# Designing a minibinder against 4-hydroxy-4-methyl-2-oxoglutarate aldolase

The target is a gammaproteobacterial 4-hydroxy-4-methyl-2-oxoglutarate aldolase.

Target sequence: MTLHQLESTTSHLHLPAAATADICDANPAARVLLSWFRSFGGKSRCAGPVEIVSTLDDNSLVKAVLQEPGAGRVLLIDNQGSCTCAMLGGGLAQLAVDNGWAGVVVNGAVRDSAELKETPLAVFALATSPRRSINRSIGKRGLPVRVGSERITQDDFLVADADGVVVLASRAVMGELK

Starting binder: MEERILKLARTLMGMAPVFPLGGKKERKKFREIVQAFIDFIKSTDKPENFEAEIAQLERIAEAMQ

Structure prediction before any mutation:
């Protein structure tokens, strides 16, 4: 197979429907993001390679990232836990569905909760806020972030369900530490 | 090409822990992709540049039976 074919086949894999509790039982190194994530989307779970956006109350970069093909990735929006405005609403959630994102996890707030529940996307967030974010093109993509006590990088794999959000490191690549 | 190889290796390694919790069919399909990727890396001009990745991918394939 060519590298392109391998990349494509990997992005279309059907992931096992493993519960976060079972993942934690089988993987002591799994990291639980200790925050009060609630499910707002029409899908109750997601799993995928993580894409990270870090910002404060500005979803301009969130829009830009969600316009890309998701390829089964989960977008982690680190708004530093701020719930003063919404980082994602119904329009951006539908954009994520249209572009093949597996889900969105928001360390912050969302809006349009009735519309989100009807959207076939996993959406996890701390709370709702009816207030729109600012639009000043601030934020950074792909940089490590901290959610609760846990550091997350672009090499992490994320699983989320009703019991929480778990990340798994590719520490096996760096596995000489274990 | 080197960056793409490393990125795909990291993706497969990150996915691997969920597959033992799945069914036999899911593990077999994942193992086949991992093995095809190992074979691809070994066919490149300098496969020795990826010795650590190959070793870990081989362990992953073995764990999937």
């Amino acid at each position: 197979m060519t590298l392109h074919q391998l990349e494509s086949t990997t992005s279309h894999l059907h992931l096992p429907a493993a519960a976060t509790a079972d993942i934690c039982d089988a993987n002591p190194a799994a990291r639980v993001l200790l925050s009060w994530f609630r499910s707002f989307g029409g899908k109750s779970r997601c799993a995928g390679p993580v894409e990270i956006v870090s910002t404060l109350d500005d979803n301009s970069l969130v829009k830009a990232v969600l316009q890309e093909p998701g390829a089964g990735r989960v977008l982690l929006i680190d708004n530093q836990g701020s719930c003063t405005c919404a980082m994602l609403g119904g329009g951006l959630a539908q954009l994520a569905v249209d572009n093949g994102w597996a889900g969105v996890v928001v360390n912050g707030a969302v809006r349009d909760s009735a519309e989100l529940k009807e959207t076939p996307l996993a959406v996890f967030a701390l709370a709702t806020s009816p207030r729109r974010s600012i639009n000043r093109s601030i934020g950074k993509r792909g940089l490590p972030v901290r959610v609760g006590s846990e550091r997350i990088t672009q090499d992490d794999f994320l699983v989320a369900d009703a019991d929480g959000v778990v990340v798994l490191a590719s520490r096996a690549v760096m596995g000489e530490l274990k | 090409m080197e960056e793409r190889i490393l990125k795909l290796a990291r993706t497969l390694m990150g996915m691997a822990p969920v597959f033992p919790l799945g069914g036999k069919k899911e593990r077999k399909k994942f193992r086949e992709i991992v093995q095809a990727f190992i074979d691809f890396i070994k066919s490149t001009d300098k496969p020795e540049n990826f010795e650590a990745e190959i070793a870990q991918l081989e362990r992953i394939a073995e764990a999937m039976q």

All structures and binding outcomes here are computed predictions, not measurements.

## 1. M15Q+I33T+F40A

Q: Binder M15 rests on target T10, L13, L15 and F157, I33 on target T9 and L13, and F40 on target T2, L3 and L6. What does replacing all three do?

A: The mutant is predicted to be strongly deleterious and has no reliable pose. Losing so much nonpolar surface probably hurts, though no single replacement can be blamed.

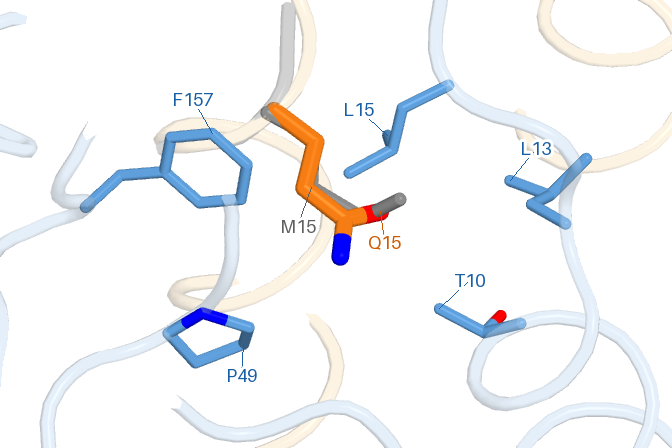
M15Q overlaid on the incumbent's pose near target T10, L13, L15 and F157, with the old side chain gray, the new orange and target residues blue. Here and below, any dashes link polar atoms that lie close in one sampled model; the text counts only contacts that most of the models share.

## 2. L8K

Q: L8, in the binder's first helix, lies against target L6, E7 and T10. Can lysine serve here?

A: The prediction is strongly deleterious, with no dependable placement. Although lysine might pair with E7, this site seems to need leucine's hydrophobic packing.

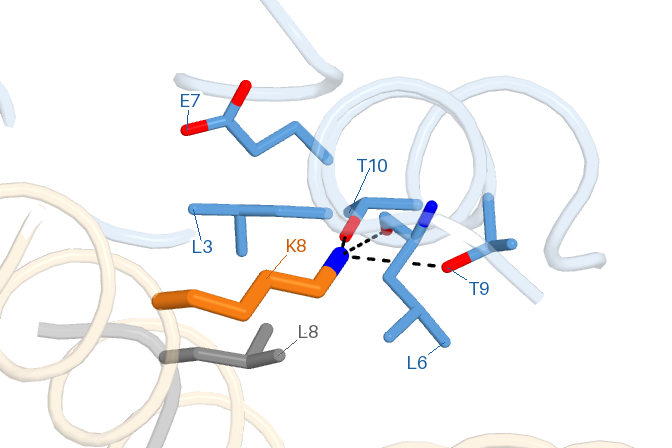
L8K beside target L6, E7 and T10.

## 3. R4E+L12T+G22F

Q: Binder R4 contacts target L3 and forms a salt bridge with target E7. L12 meets target T10, and loop residue G22 grazes target P16. How does this combination fare?

A: It is predicted to be highly deleterious, and its position is uncertain. Glutamate could repel E7, but the other replacements may also contribute.

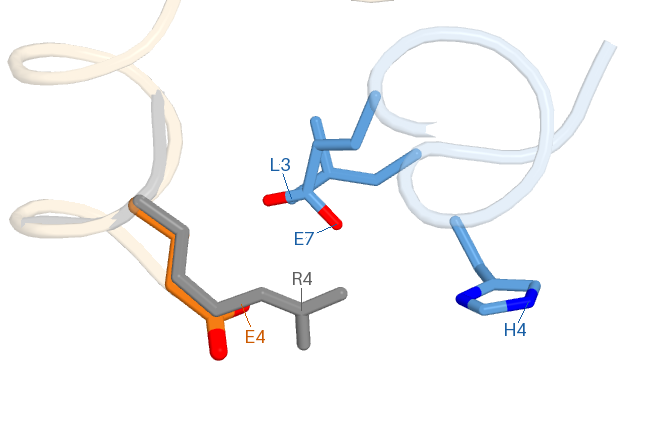
R4E overlaid on the incumbent's pose near target L3, H4 and E7.

## 4. R4W

Q: What if only binder R4, the partner of target L3 and E7, becomes tryptophan?

A: A strongly deleterious effect is predicted, again without a trustworthy pose. Tryptophan offers bulk but no charge, suggesting that the salt bridge matters.

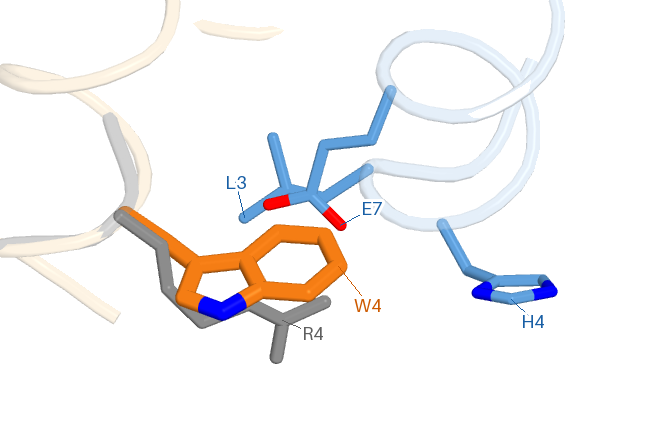
R4W overlaid on the incumbent's pose near target L3, H4 and E7.

## 5. P17G

Q: P17, late in the binder's first helix, touches target L168. What does glycine do there?

A: It is predicted to be beneficial, and the mutant becomes the incumbent. The G17 backbone hydrogen-bonds to target N27, and binder V18 gains target F157, while binder L12 leaves target T10. Removing proline's ring may let the backbone settle closer.

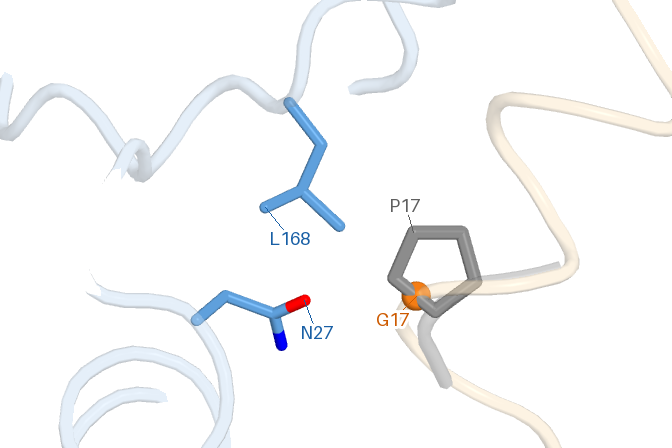
P17G with target N27 and L168.

## 6. G14Q

Q: Binder G14, in the first helix, only brushes target F157, L168 and S170. How does glutamine compare?

A: Here it is predicted to be strongly deleterious. Q14 reaches target P49, but binder R10 loses its salt bridge and packing with target D155, and binder M15 leaves target T10. The added side chain appears to dislodge its neighbors.

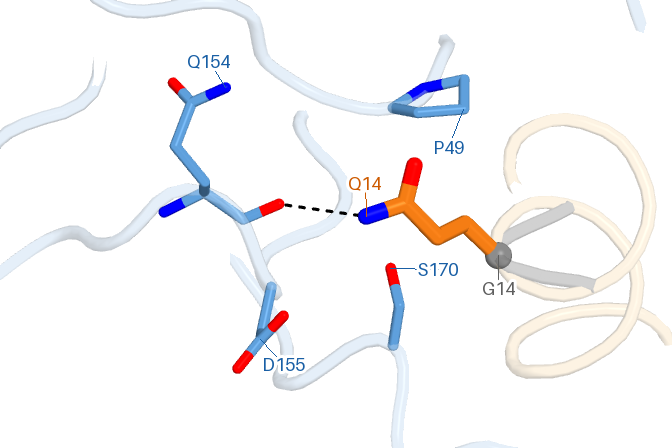
G14Q near target P49, Q154, D155 and S170, with the old binder overlaid on the new pose.

## 7. R4M+L21R+A36F

Q: Binder R4 pairs with target E7, L21 lies on target A18, D22 and I23, and A36 skims target M1 and L6. What follows from replacing them together?

A: The combination is predicted to be severely deleterious and cannot be placed with confidence. Losing R4's charge is a plausible cause, though not an isolated one.

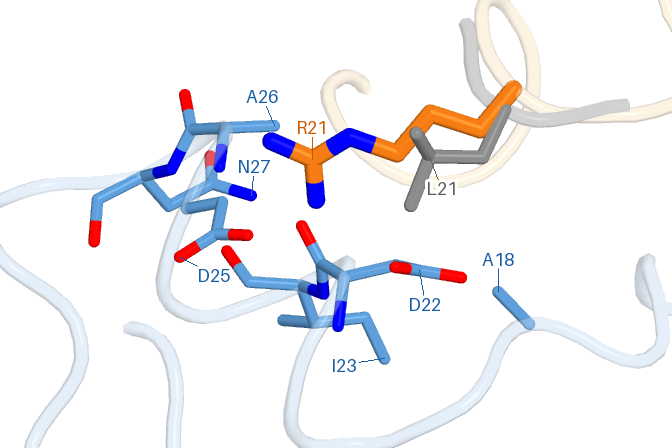
L21R overlaid on the incumbent's pose near target A18, D22 and I23.

## 8. P20S+K29E+I33V

Q: Binder P20 has no lasting target contact. In the second helix, K29 touches target L13, and I33 touches target T9 and L13. What is the joint effect?

A: This mutant is predicted to be beneficial and takes over as incumbent. S20 makes no stable contact, E29 only grazes L13, and V33 keeps L13. Binder M15 picks up target L13, and binder L21 target A26. A subtle reseating may explain the gain, which cannot be assigned to one replacement.

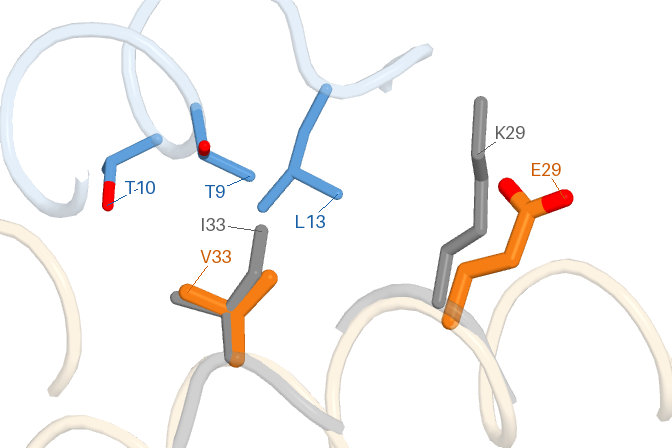
I33V and K29E beside target T9, T10 and L13.

## 9. K7T+E29L+Q56D

Q: Binder K7 sits near the like-charged target R73, E29 grazes target L13, and Q56, in the third helix, makes no consistent contact. How does this trio perform?

A: The predicted result is strongly deleterious. L29 settles against L13, T7 and D56 have no regular partners, and binder T11 loses target P49. These contacts do not readily explain so large a drop.

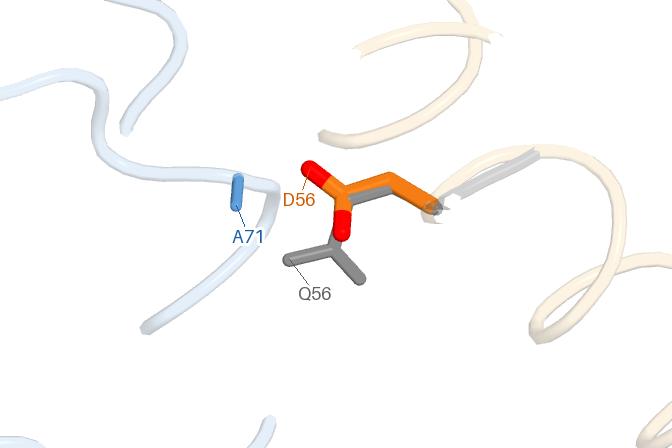
Q56D near target A71, with the old binder overlaid on the new pose.

## 10. E2K+K7R+G14Q

Q: Binder E2 has no persistent contact, K7 lies near target R73, and G14 brushes target F157, L168 and S170. What happens when all three change?

A: The mutant is predicted to be strongly beneficial and becomes the incumbent. The pose shifts. R7 forms a salt bridge with target E68 and leans on target R73, despite the positive charge of R73 and nearby target R141. Q14 rests on target P49 and hydrogen-bonds to target S170 and the backbone of target Q154. K2 has no steady partner.

Binder R10 also bonds to the Q154 backbone, and binder M15 gains target P49 and G72, while some packing on target D155, P49 and S170 is lost elsewhere. G14Q alone was deleterious in an earlier incumbent, so glutamine probably needs this shifted pose, perhaps supported by R7.

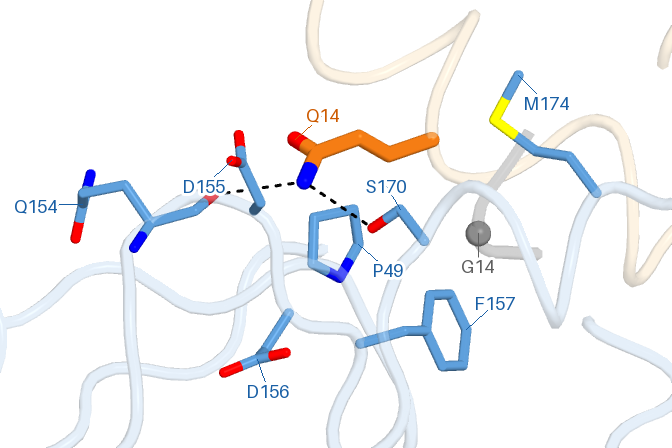
G14Q among target P49, Q154, D155 and S170.

## 11. G17T

Q: Binder G17 now lightly touches target V173. Is there room for threonine?

A: The replacement is predicted to be highly deleterious, even though T17 presses against V173 and binder E29 gains a hydrogen bond to target H14. Glycine has outperformed both proline and threonine, suggesting a need for small size or backbone freedom.

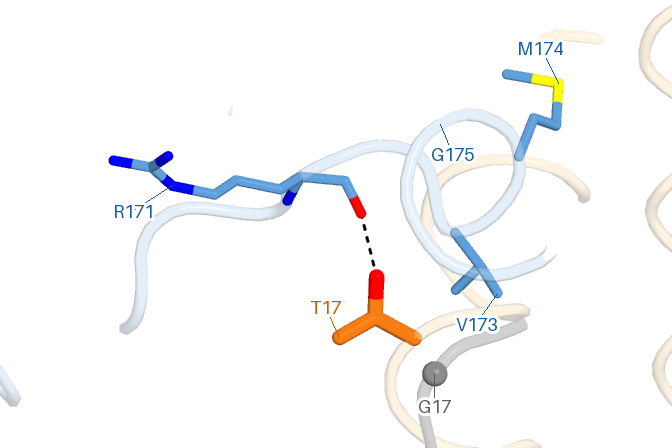
G17T near target R171, V173 and M174.

## 12. F40D

Q: F40, in the binder's second helix, covers target T2, L3 and L6. What does aspartate do?

A: Its predicted effect is strongly deleterious. D40 retains only L6, and a new hydrogen bond from binder E29 to target H14 does not compensate. A short, charged side chain is probably a poor cover for these leucines.

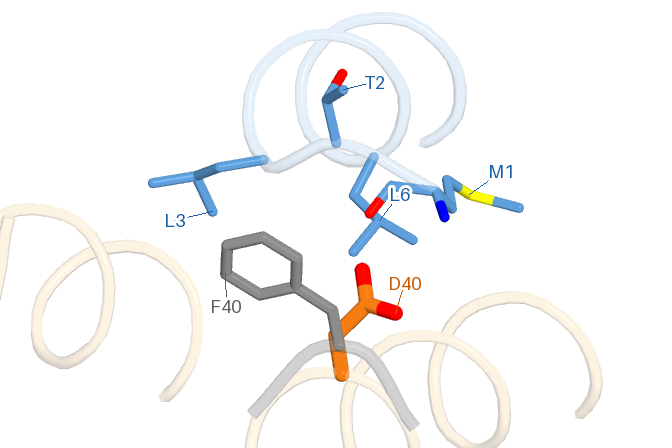
F40D beside target T2, L3 and L6.

## 13. F19M+E29A+F37W

Q: Binder F19 spans target L13, H14, L15 and P16, E29 grazes target L13 and H14, and F37 meets target L6. How do these replacements fare?

A: Together they are predicted to be severely deleterious. W37 adds target L3 and E7 and a hydrogen bond to target T10, while A29 still grazes L13. However, M19 keeps only L15 and P16, binder L8 loses L6, and binder F40 loses target T2. Tryptophan may crowd its neighbors, or F19's ring may be missed.

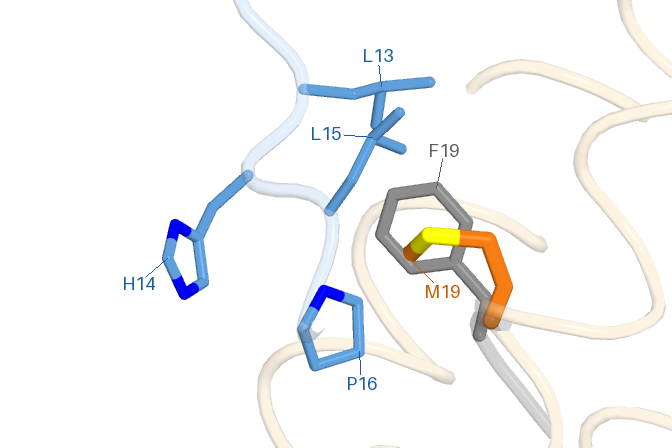
F19M along target L13, H14, L15 and P16.

## 14. R4Y+V18I+F37W

Q: Binder R4 pairs with target E7, V18 nestles among target L15, P16, A17 and F157, and F37 meets target L6. What is expected of this set?

A: A strongly deleterious outcome is predicted, with no credible pose. Every mutant lacking R4 has behaved this way, so V18I and F37W cannot be judged separately.

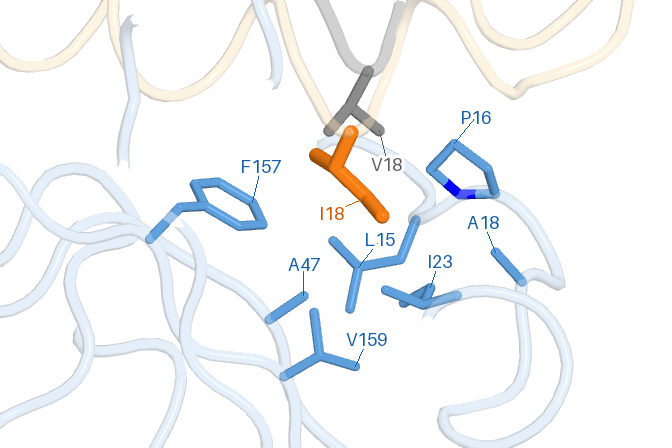
V18I near target L15, P16 and F157.

## 15. Q14W

Q: Binder Q14 contacts target P49 and hydrogen-bonds to target Q154 and S170. How does tryptophan compare?

A: It is predicted to be strongly deleterious. W14 spreads over target D155, D156, F157, A169, S170 and V173, but glutamine's hydrogen bonds vanish. Binder R10 loses its bond to Q154, and binder R7 comes off target R73. Broader contact apparently cannot replace that polar network.

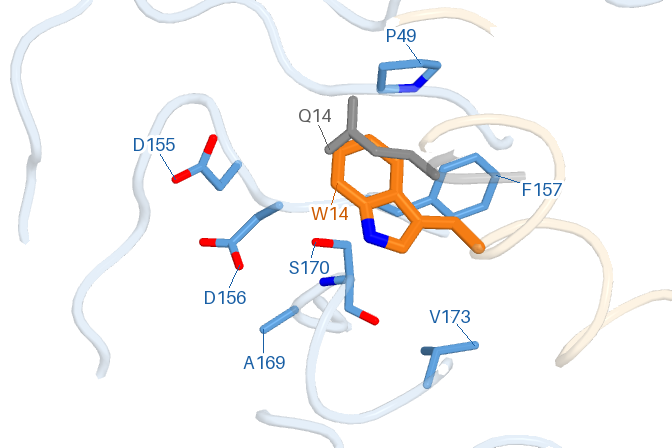
Q14W among target D155, F157, S170 and V173.

## The final design and the target's preferences

The best design is mutant 10, carrying E2K+K7R+G14Q+P17G+P20S+K29E+I33V. It is predicted to be a large improvement on the start, with a confidently modelled interface.

Final binder: MKERILRLARTLMQMAGVFSLGGKKERKEFREVVQAFIDFIKSTDKPENFEAEIAQLERIAEAMQ

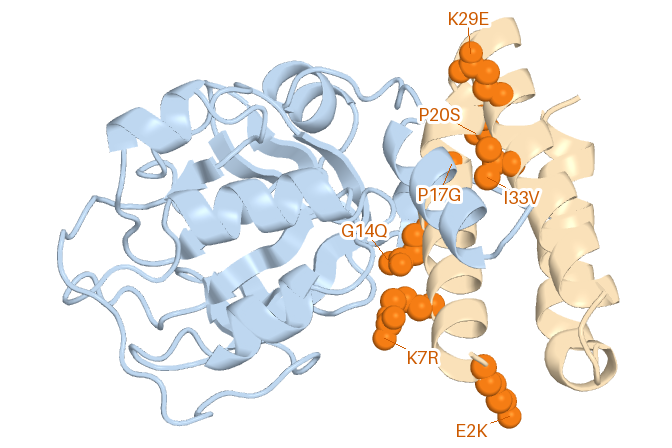
The final complex, with the target pale blue, the binder pale orange and side chains that differ from the start as orange spheres.

The predictions favor hydrophobic cover along the target's N-terminal helix and following loop. Binder L8, F37 and F40 surround target L6, binder F30 and V33 meet target L13, and binder M15, V18 and F19 extend the cover from target T10 to P16 and F157. Of these, only L8 and F40 were replaced singly, and both fared poorly as charged residues.

Around that surface, the predictions favor matched polar groups: binder R4 with target E7, R7 with target E68, R10 with target D155 and Q154, and, in the shifted pose, Q14 with target Q154 and S170. Glycine is preferred at binder position 17. They disfavor removing R4's charge, putting charge on the hydrophobic face, and trading hydrogen bonds for bulk.